# Mutating a minibinder against an ArsR family transcriptional regulator

The site on this target posed a problem of mixed chemistry. Lysine, arginine and histidine side chains projected from its helices, an aspartate sat in a neighbouring loop, and small valine, alanine and threonine surfaces lay between them. A binder had to accommodate both signs of charge while covering what nonpolar surface there was. The target was an ArsR family transcriptional regulator from the PVC group of bacteria, possibly a single domain of it, and the binder was a 91-residue minibinder.

Target sequence: MLKYDRNCCKREAEVFKALGHPTRLWIVQQLADGEHCVCEFVEAVGADFSTISKHLSVLKQAGVIEDDKRGKSVYYRLACPCVLAMLDCVSKR

Starting binder: SYYFDPDDYYDNELDVIELVEIAGGLPPDQLRQYRAIRDRFFREMDEAGPEDDERRREAFMAFQKRLYNWAKRNGLESVLPLLREYYGYRQ

Backbone model:
Amino acid sequence: MLKYDRNCCKREAEVFKALGHPTRLWIVQQLADGEHCVCEFVEAVGADFSTISKHLSVLKQAGVIEDDKRGKSVYYRLACPCVLAMLDCVSKR
Amino acid sequence: SYYFDPDDYYDNELDVIELVEIAGGLPPDQLRQYRAIRDRFFREMDEAGPEDDERRREAFMAFQKRLYNWAKRNGLESVLPLLREYYGYRQ
Repeated sequence: MLKYDRNCCKREAEVFKALGHPTRLWIVQQLADGEHCVCEFVEAVGADFSTISKHLSVLKQAGVIEDDKRGKSVYYRLACPCVLAMLDCVSKR
Repeated sequence: SYYFDPDDYYDNELDVIELVEIAGGLPPDQLRQYRAIRDRFFREMDEAGPEDDERRREAFMAFQKRLYNWAKRNGLESVLPLLREYYGYRQ
């Protein structure tokens, strides 16, 4: 008998929700080869710093990325590299 | 029609915000008004926190109204149909 548990997979669903935006997916893909600072994302996307910071906050809260404050700059790296394998799989369809 | 999903990272709003900012070209006064509306929305969402769905819903509705009225007052109505496409379909 199947037993429904609404709380099962909430954390995993939050990861997928965090990845469910084109800008955040693009950010994750840029982190595949190493860390980047917020300024690089701001320049590439062309949106305001505060707007890019909100996208990064969503990814960080979900545990997809982590930050490293270096003086006046904040650098980001993947905390969960396994998401790249999923994105690669979806991209090759 | 718009509705709020408590588990949503307000992506519809971030889409609209991002599109306005990437398009660019706003005169300084219009840009300043826009940024005040955006920053108020960010602040209200931060103050509500993740578990106060009613306050979050109120912030979303106020943002939509303020942004629409701003766009209408400044003659940007031709841009908003594209933004409403994202906004209405991402709920």

All structures were computed, and every verdict on binding came from a predicted score for the interface, with nothing measured.

In the starting model, the binder's first helix ran across the site. Its Asp7 and Asp11 formed salt bridges with target Lys17 and Arg24, while its Asp15, Glu18 and Glu21 made hydrogen bonds and its Tyr9, Leu14, Ile17 and Ile22 supplied packing. From the binder's second helix, Arg35 and Arg38 paired with target Asp48, and Phe42 and Asp46 met target Lys54.

A script chose the mutations. Each trial was built on and compared with the reference, meaning the best design up to that point.

## Trial 1: N12K/P50K/E54A

With N12K/P50K/E54A, predicted affinity rose, and the variant became the reference. Binder positions 12 and 54, in the first and third helices, had no steady target contact before or after. In a binder loop, however, Lys50 formed a salt bridge with target Glu14 where the proline had made no lasting contact. A long, flexible cation suited that acidic partner, although the gain could not be assigned to one of three simultaneous mutations.

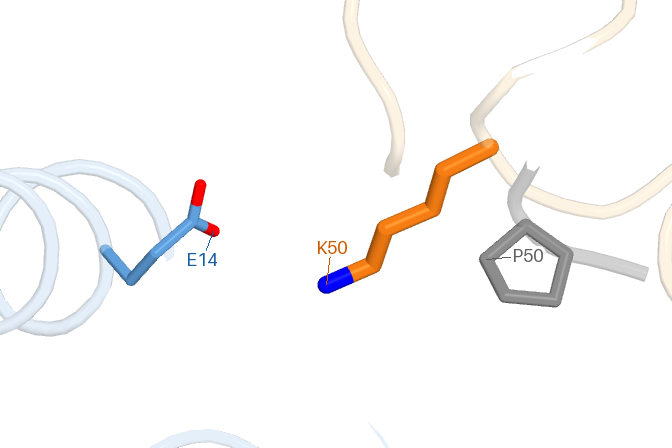
P50K beside target Glu14, with the old side chain gray, the new one orange and target residues blue. Throughout, dashed lines are the polar contacts of just the one model drawn; only those that persist from model to model count as bonds in the text.

## Trial 2: L19Q

L19Q outperformed the reference in silico and was carried forward. Neither leucine nor glutamine at this position in the binder's first helix engaged the target consistently. A polar amide may have suited the local surroundings better, but the contacts did not explain the improvement.

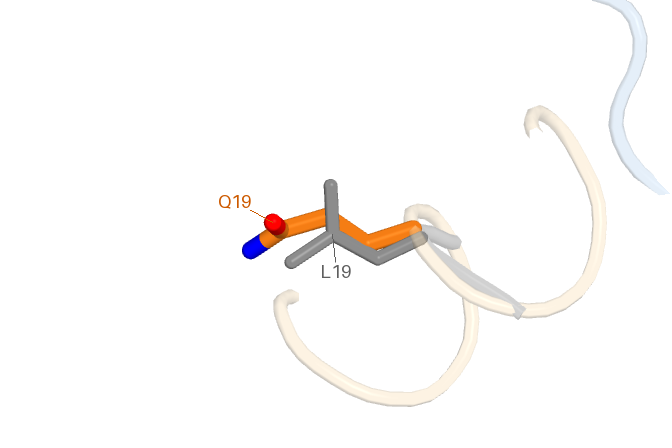
L19Q, with no target residue near enough to be drawn.

## Trial 3: E18S

E18S ranked lower, so the reference kept its glutamate. From the first helix, binder Glu18 had hydrogen-bonded to and packed against both Thr23 and His55 of the target. Serine preserved only the hydrogen bond to His55, and binder Asp11 also stopped packing against target His21. The shorter side chain probably could not span the two partners.

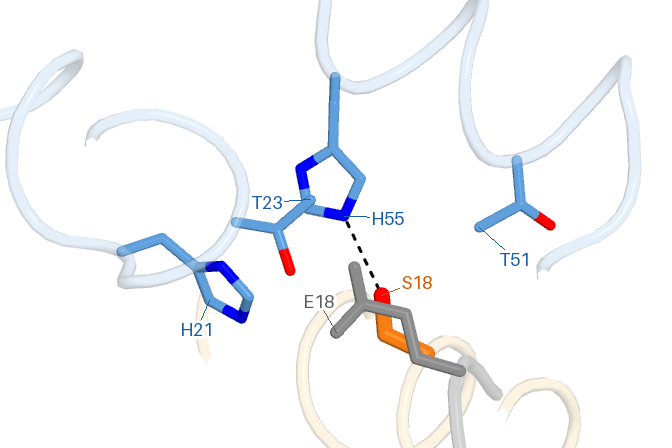
E18S with target His21, Thr23, Thr51 and His55.

## Trial 4: R38G

R38G was predicted to be severely damaging and was discarded. Arg38, in the binder's second helix, had lain against target Asp48 and formed a salt bridge with it, whereas glycine offered nothing in its place. Binder Tyr9 also lost its packing on target Lys17 and Val58, and binder Asp11 on target His21. New packing appeared elsewhere, including binder Arg35 on target Asp48, but did not compensate. The lost charge pair was a likely cause, perhaps compounded by glycine's tendency to loosen helices.

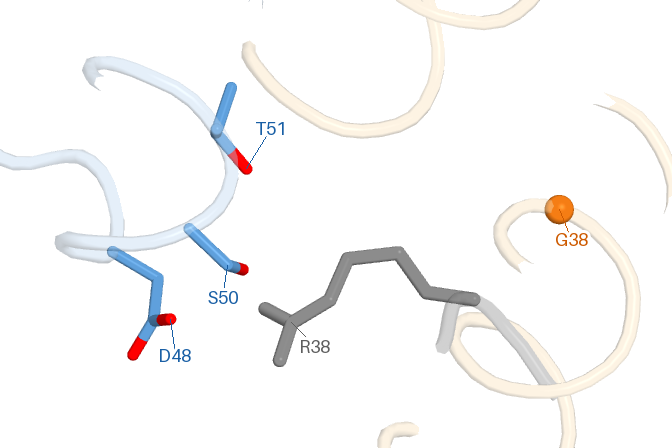
R38G with target Asp48, Ser50 and Thr51.

## Trial 5: P6G/D11F/E18D

Predicted affinity fell steeply with P6G/D11F/E18D, and the reference stood. All three mutations lay in the binder's first helix, and the variant could not be placed reliably on the target. Pro6 had made no steady contact, but Asp11 had paired with target Arg24 and packed against target His21, and Glu18 had reached target Thr23 and His55. Phenylalanine removed a complementary charge and aspartate shortened an acidic side chain, either of which could have contributed.

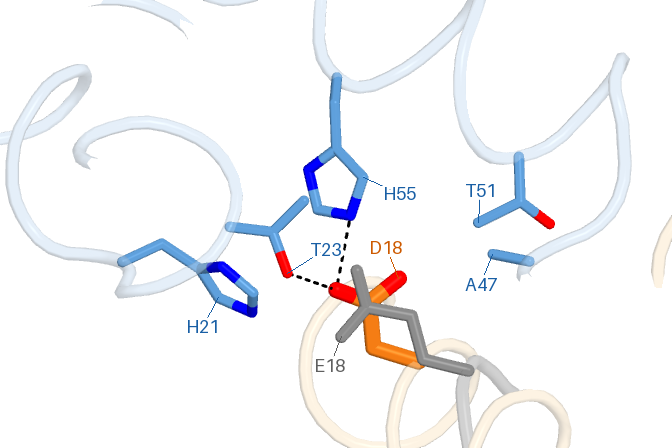
E18D with target His21, Thr23, Ala47, Thr51 and His55.

## Trial 6: E13N

E13N was superior by the score and became the new reference. Position 13, in the binder's first helix, had no persistent target contact as either residue. Binder Tyr9 actually lost its packing against target Lys17 and Val58, as did binder Glu18 against target Thr23, so the contacts gave no reason for the gain. Removing a charge from a very acidic helix may have helped indirectly.

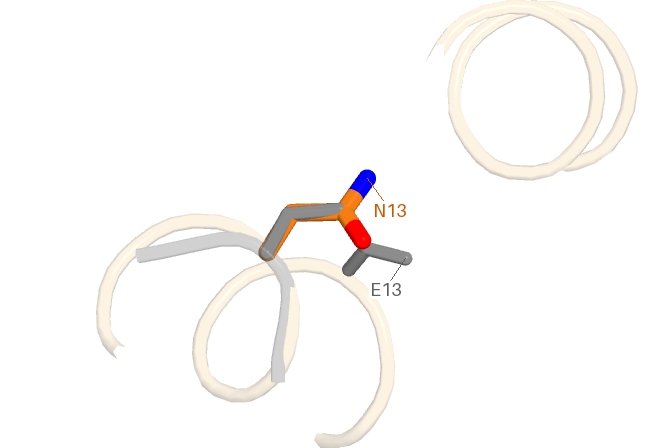
E13N, with no target residue within drawing range.

## Trial 7: L14G/D46E/K50G

The L14G/D46E/K50G variant ranked far lower and was dropped. In the reference, binder Leu14 packed against target His55, binder Asp46 paired with target Lys54, and binder Lys50 paired with target Glu14. The glycines stripped away a hydrophobic side chain and a positive charge, while glutamate lengthened the remaining acid. No dependable binding geometry emerged, and the three effects could not be separated.

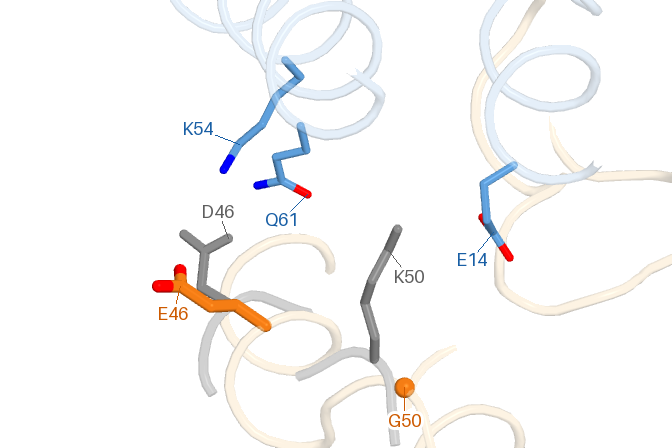
K50G and D46E laid onto the earlier design's pose, with target Glu14, Lys54 and Gln61.

## Trial 8: Y10R/E21Y

Y10R/E21Y underperformed badly in silico, leaving the reference unchanged. In the binder's first helix, Tyr10 had rested on target Val58. Binder Glu21 had packed against target Ala47 and Asp48 and hydrogen-bonded to target Thr51 and the Asp48 backbone, despite the like charge nearby. The variant put a cation by a nonpolar surface and a bulky ring in a polar niche. Its placement was uncertain, and either mutation might have been responsible.

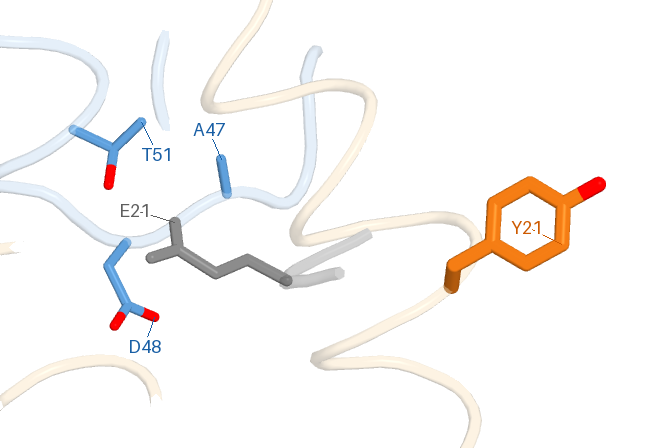
E21Y superimposed on the earlier design's pose, with target Ala47, Asp48 and Thr51.

## Trial 9: V20I

V20I was predicted to be tolerated, ranking about level with the reference, and was not adopted. Neither branched side chain at this first-helix position held a contact with the target. Binder Glu18 regained packing on target Thr23 and binder Arg38 gained a hydrogen bond to target Ser50, but these additions brought no clear advantage.

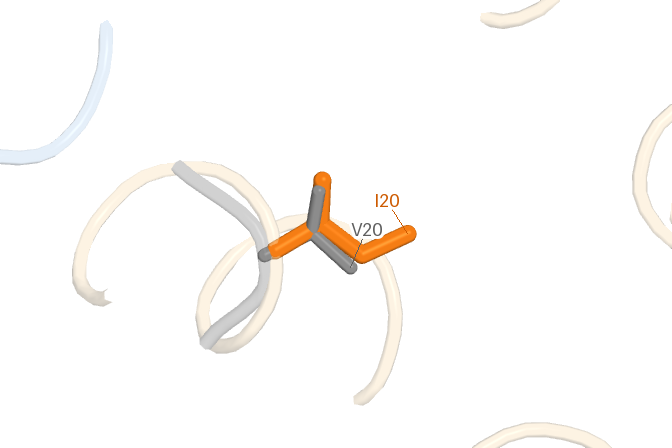
V20I, with no target residue close enough to show.

## Trial 10: D7N/R38Y

D7N/R38Y was markedly inferior by the score and was set aside. Binder Asp7 had packed and formed a salt bridge with target Lys17, though it also lay near the like-charged target Glu14. Binder Arg38 had paired with target Asp48. Neither neutral replacement kept a steady contact, and binder Ile17 and Phe42 both lost packing against target Thr51. The result agreed with R38G in suggesting a need for arginine, although D7N may have added to the loss.

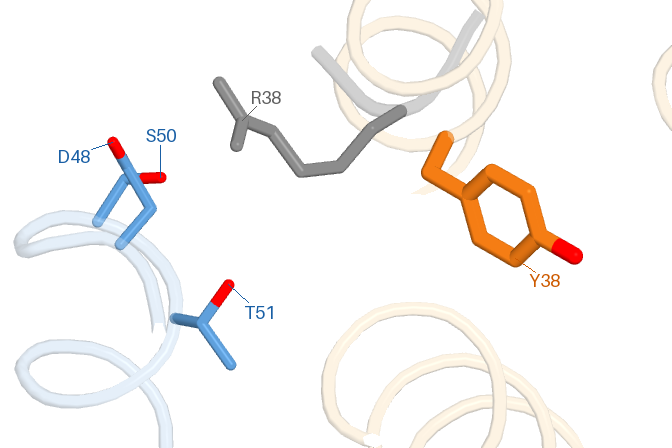
R38Y with target Asp48, Ser50 and Thr51.

## Trial 11: D7W/E18S

D7W/E18S was predicted to be advantageous, and both mutations entered the reference. Binder Trp7 gave up the salt bridge to target Lys17 but packed against target Lys17, Arg24 and Val58. It also removed the negative charge near target Glu14. A broad indole ring suits such a patch, since it can cover both a valine and the hydrocarbon stems of basic side chains.

Binder Ser18 kept the hydrogen bond to target His55 and lost the one to Thr23, while binder Asp11 again lost packing on target His21. Because E18S alone had ranked lower, tryptophan was the likelier source of the gain, though that earlier test used a slightly different reference.

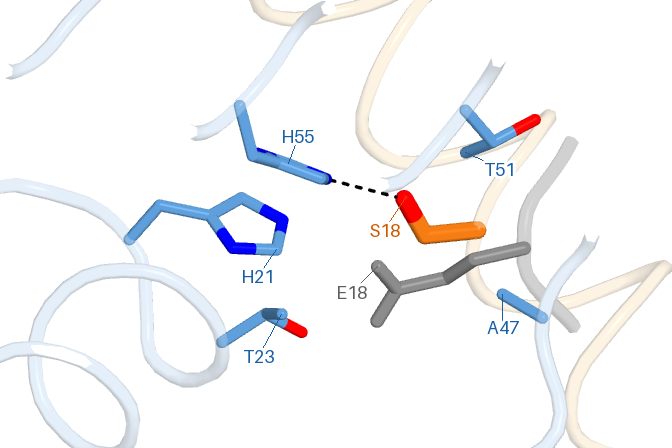
E18S with target His21, Thr23, Ala47, Thr51 and His55.

## Trial 12: I17Q/E21R/K50R

I17Q/E21R/K50R brought a large fall in predicted affinity and was not kept. Binder Ile17 had packed against target Thr51, and binder Glu21 had accepted hydrogen bonds from Thr51 and the Asp48 backbone. Binder Lys50 by now hydrogen-bonded to target Gln61. Arginine at position 21 might have seemed a match for the acidic loop, but it could not replace glutamate as a hydrogen-bond acceptor. That was only one possible cause, since the triple mutant yielded no trustworthy complex.

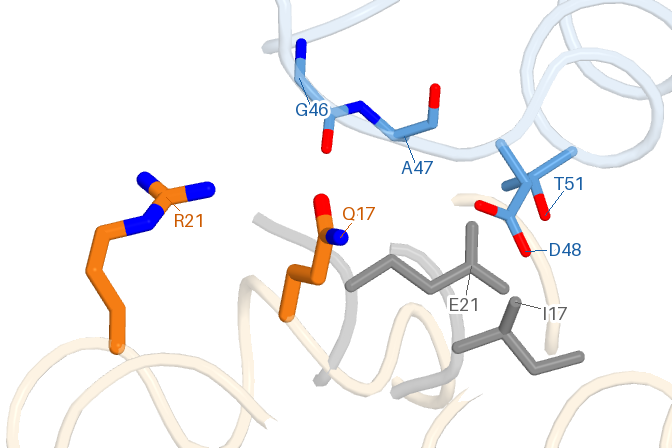
E21R and I17Q laid onto the earlier design's pose, with target Gly46, Ala47, Asp48 and Thr51.

## Trial 13: D11E/D39F

D11E/D39F ranked well below the reference, which was retained. Binder Asp11 had formed the salt bridge with target Arg24, whereas Asp39, in the binder's second helix, had only grazed target Ser50. The longer glutamate may have misaligned the charge pair, or phenylalanine may have crowded the interface. With the variant's position unresolved, neither explanation could be preferred.

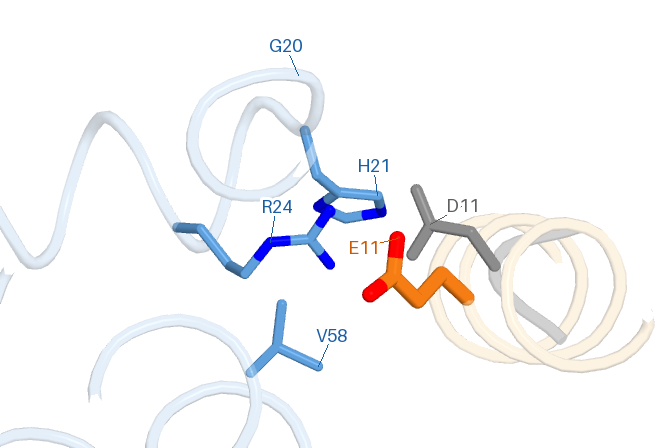
D11E overlaid on the earlier design's pose, with target Gly20, His21, Arg24 and Val58.

## Trial 14: S18M/R38L

S18M/R38L was predicted to be highly damaging and went no further. Binder Ser18 had hydrogen-bonded to target His55, and binder Arg38 had paired with target Asp48. Both replacements were hydrophobic and poorly suited to those polar partners, which plausibly explained why no convincing complex was modelled. Their separate costs remained unknown.

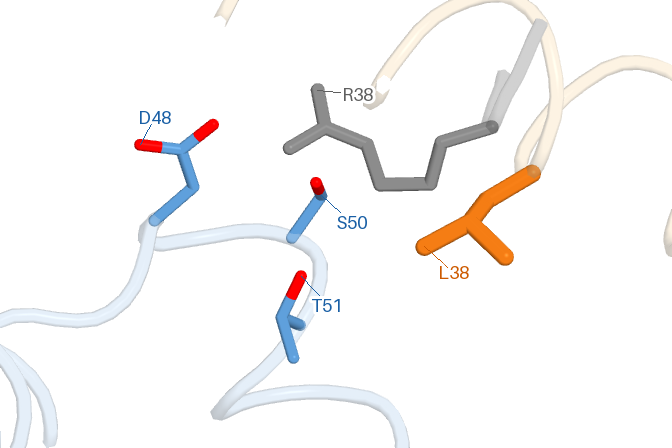
R38L placed on the earlier design's pose, with target Asp48, Ser50 and Thr51.

## Trial 15: E21Y

E21Y on its own was far inferior by the score, and glutamate stayed. Binder Glu21 had packed against target Ala47, Asp48 and Thr51, with hydrogen bonds to Thr51 and the Asp48 backbone. Tyrosine left the binder without a well-defined placement, so this mutation could have sufficed for the loss in trial 8. The niche appeared to favor a slender hydrogen-bond acceptor, even at the price of neighbouring negative charges.

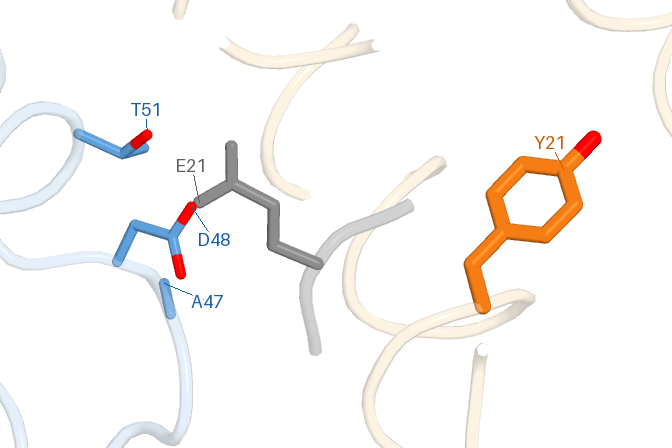
E21Y laid onto the earlier design's pose, with target Ala47, Asp48 and Thr51.

## Trial 16: S18L/R38H

For S18L/R38H, predicted affinity dropped sharply, and the reference held. Leucine could not reproduce the hydrogen bond from binder Ser18 to target His55. Histidine, shorter than arginine and mostly uncharged at neutral pH, was an unlikely substitute in the salt bridge from binder position 38 to target Asp48. These reasons remained inferences, as the pair of mutations gave no reliable model of the complex.

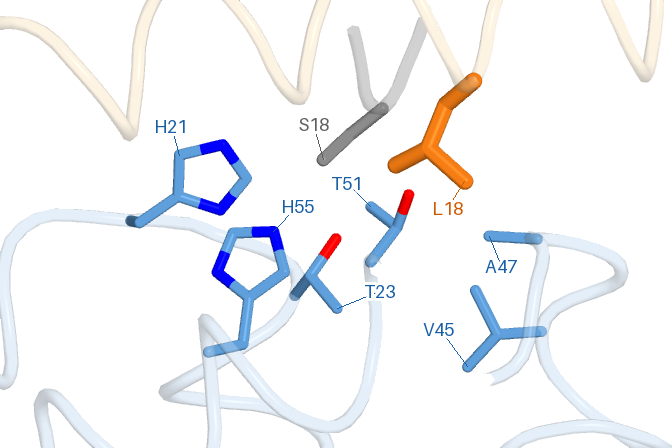
S18L superimposed on the earlier design's pose, with target His21, Thr23, Val45, Ala47, Thr51 and His55.

## Trial 17: K50L

K50L underperformed in silico and was not carried forward. The binder's loop lysine had hydrogen-bonded to target Gln61, and leucine made no steady contact. This single mutation supported a role for a long polar side chain here, though the penalty was milder than for R38G or E21Y.

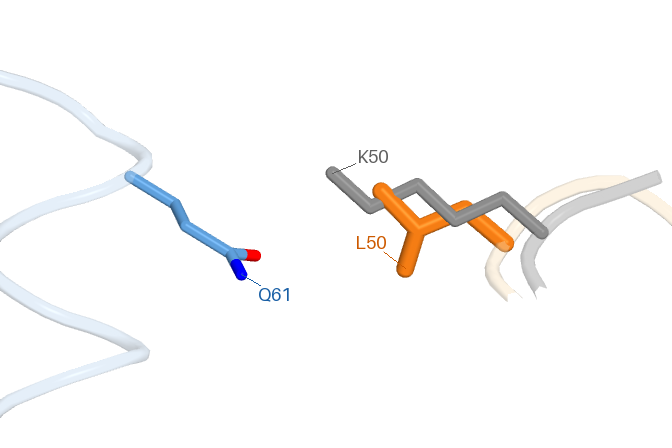
K50L beside target Gln61.

## Trial 18: L14A

L14A ranked much lower, so leucine was kept. From the first helix, binder Leu14 had packed against target Lys54 and His55. With alanine, the binder no longer had a credible modelled position on the target. Since alanine is comfortable in helices, lost hydrophobic bulk was the likelier cause, a reading also consistent with the glycine variant in trial 7.

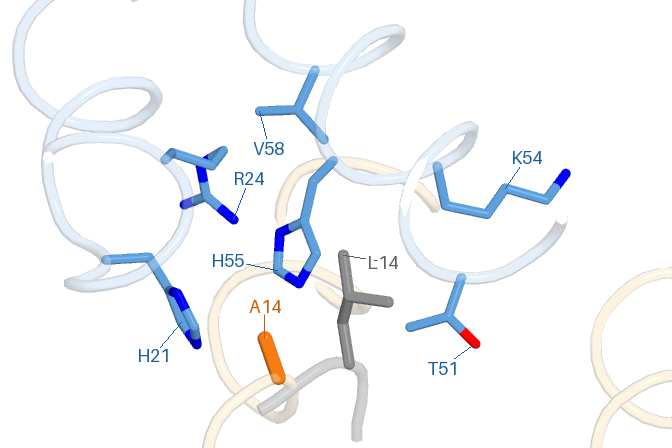
L14A laid onto the earlier design's pose, with target His21, Arg24, Thr51, Lys54, His55 and Val58.

## The resulting design

The best design came from trial 11 and carried D7W/N12K/E13N/E18S/L19Q/P50K/E54A. It ranked far higher than the starting binder, and its interface was predicted with confidence.

Final binder: SYYFDPWDYYDKNLDVISQVEIAGGLPPDQLRQYRAIRDRFFREMDEAGKEDDARRREAFMAFQKRLYNWAKRNGLESVLPLLREYYGYRQ

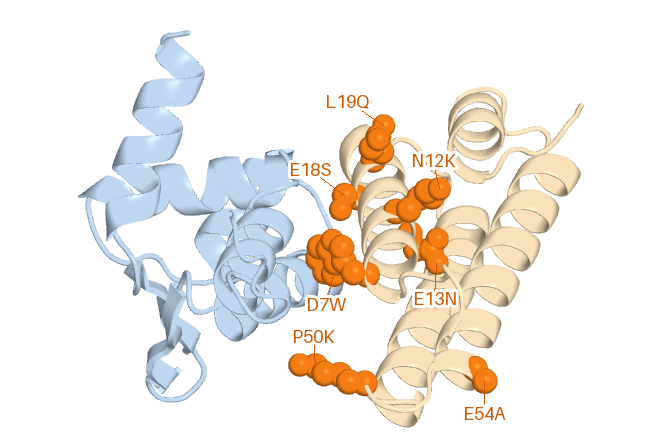
The whole final complex, with the target pale blue, the binder pale orange and side chains that differ from the start as orange spheres.

## What the predictions favored at this site

Single mutations gave the clearest guidance. The predictions favored a bulky aliphatic residue at binder position 14 against target Lys54 and His55, glutamate at 21 to accept hydrogen bonds from target Thr51 and the Asp48 backbone, and arginine at 38 to pair with target Asp48. Lysine at 50, reaching target Glu14 or Gln61, mattered more modestly.

Tryptophan at binder position 7 appeared to suit target Lys17, Arg24 and Val58, though it was never tested alone. Position 18 seemed to call for a hydrogen-bonding partner for target His55, with glutamate ahead of serine in the only direct comparison. Binder Asp11 and Asp46 matched target Arg24 and Lys54, and binder Ile17 packed on target Thr51, but these were changed only in combinations. Binder Asp15, Ile22, Arg35 and Phe42 completed the interface untested. Away from it, glutamine at 19 and asparagine at 13 were favored for reasons the contacts did not reveal.

The predictions argued against shrinking binder Leu14, putting an aromatic ring in place of Glu21, exchanging Lys50 for a hydrophobe, or replacing Arg38, since every variant without that arginine ranked far lower.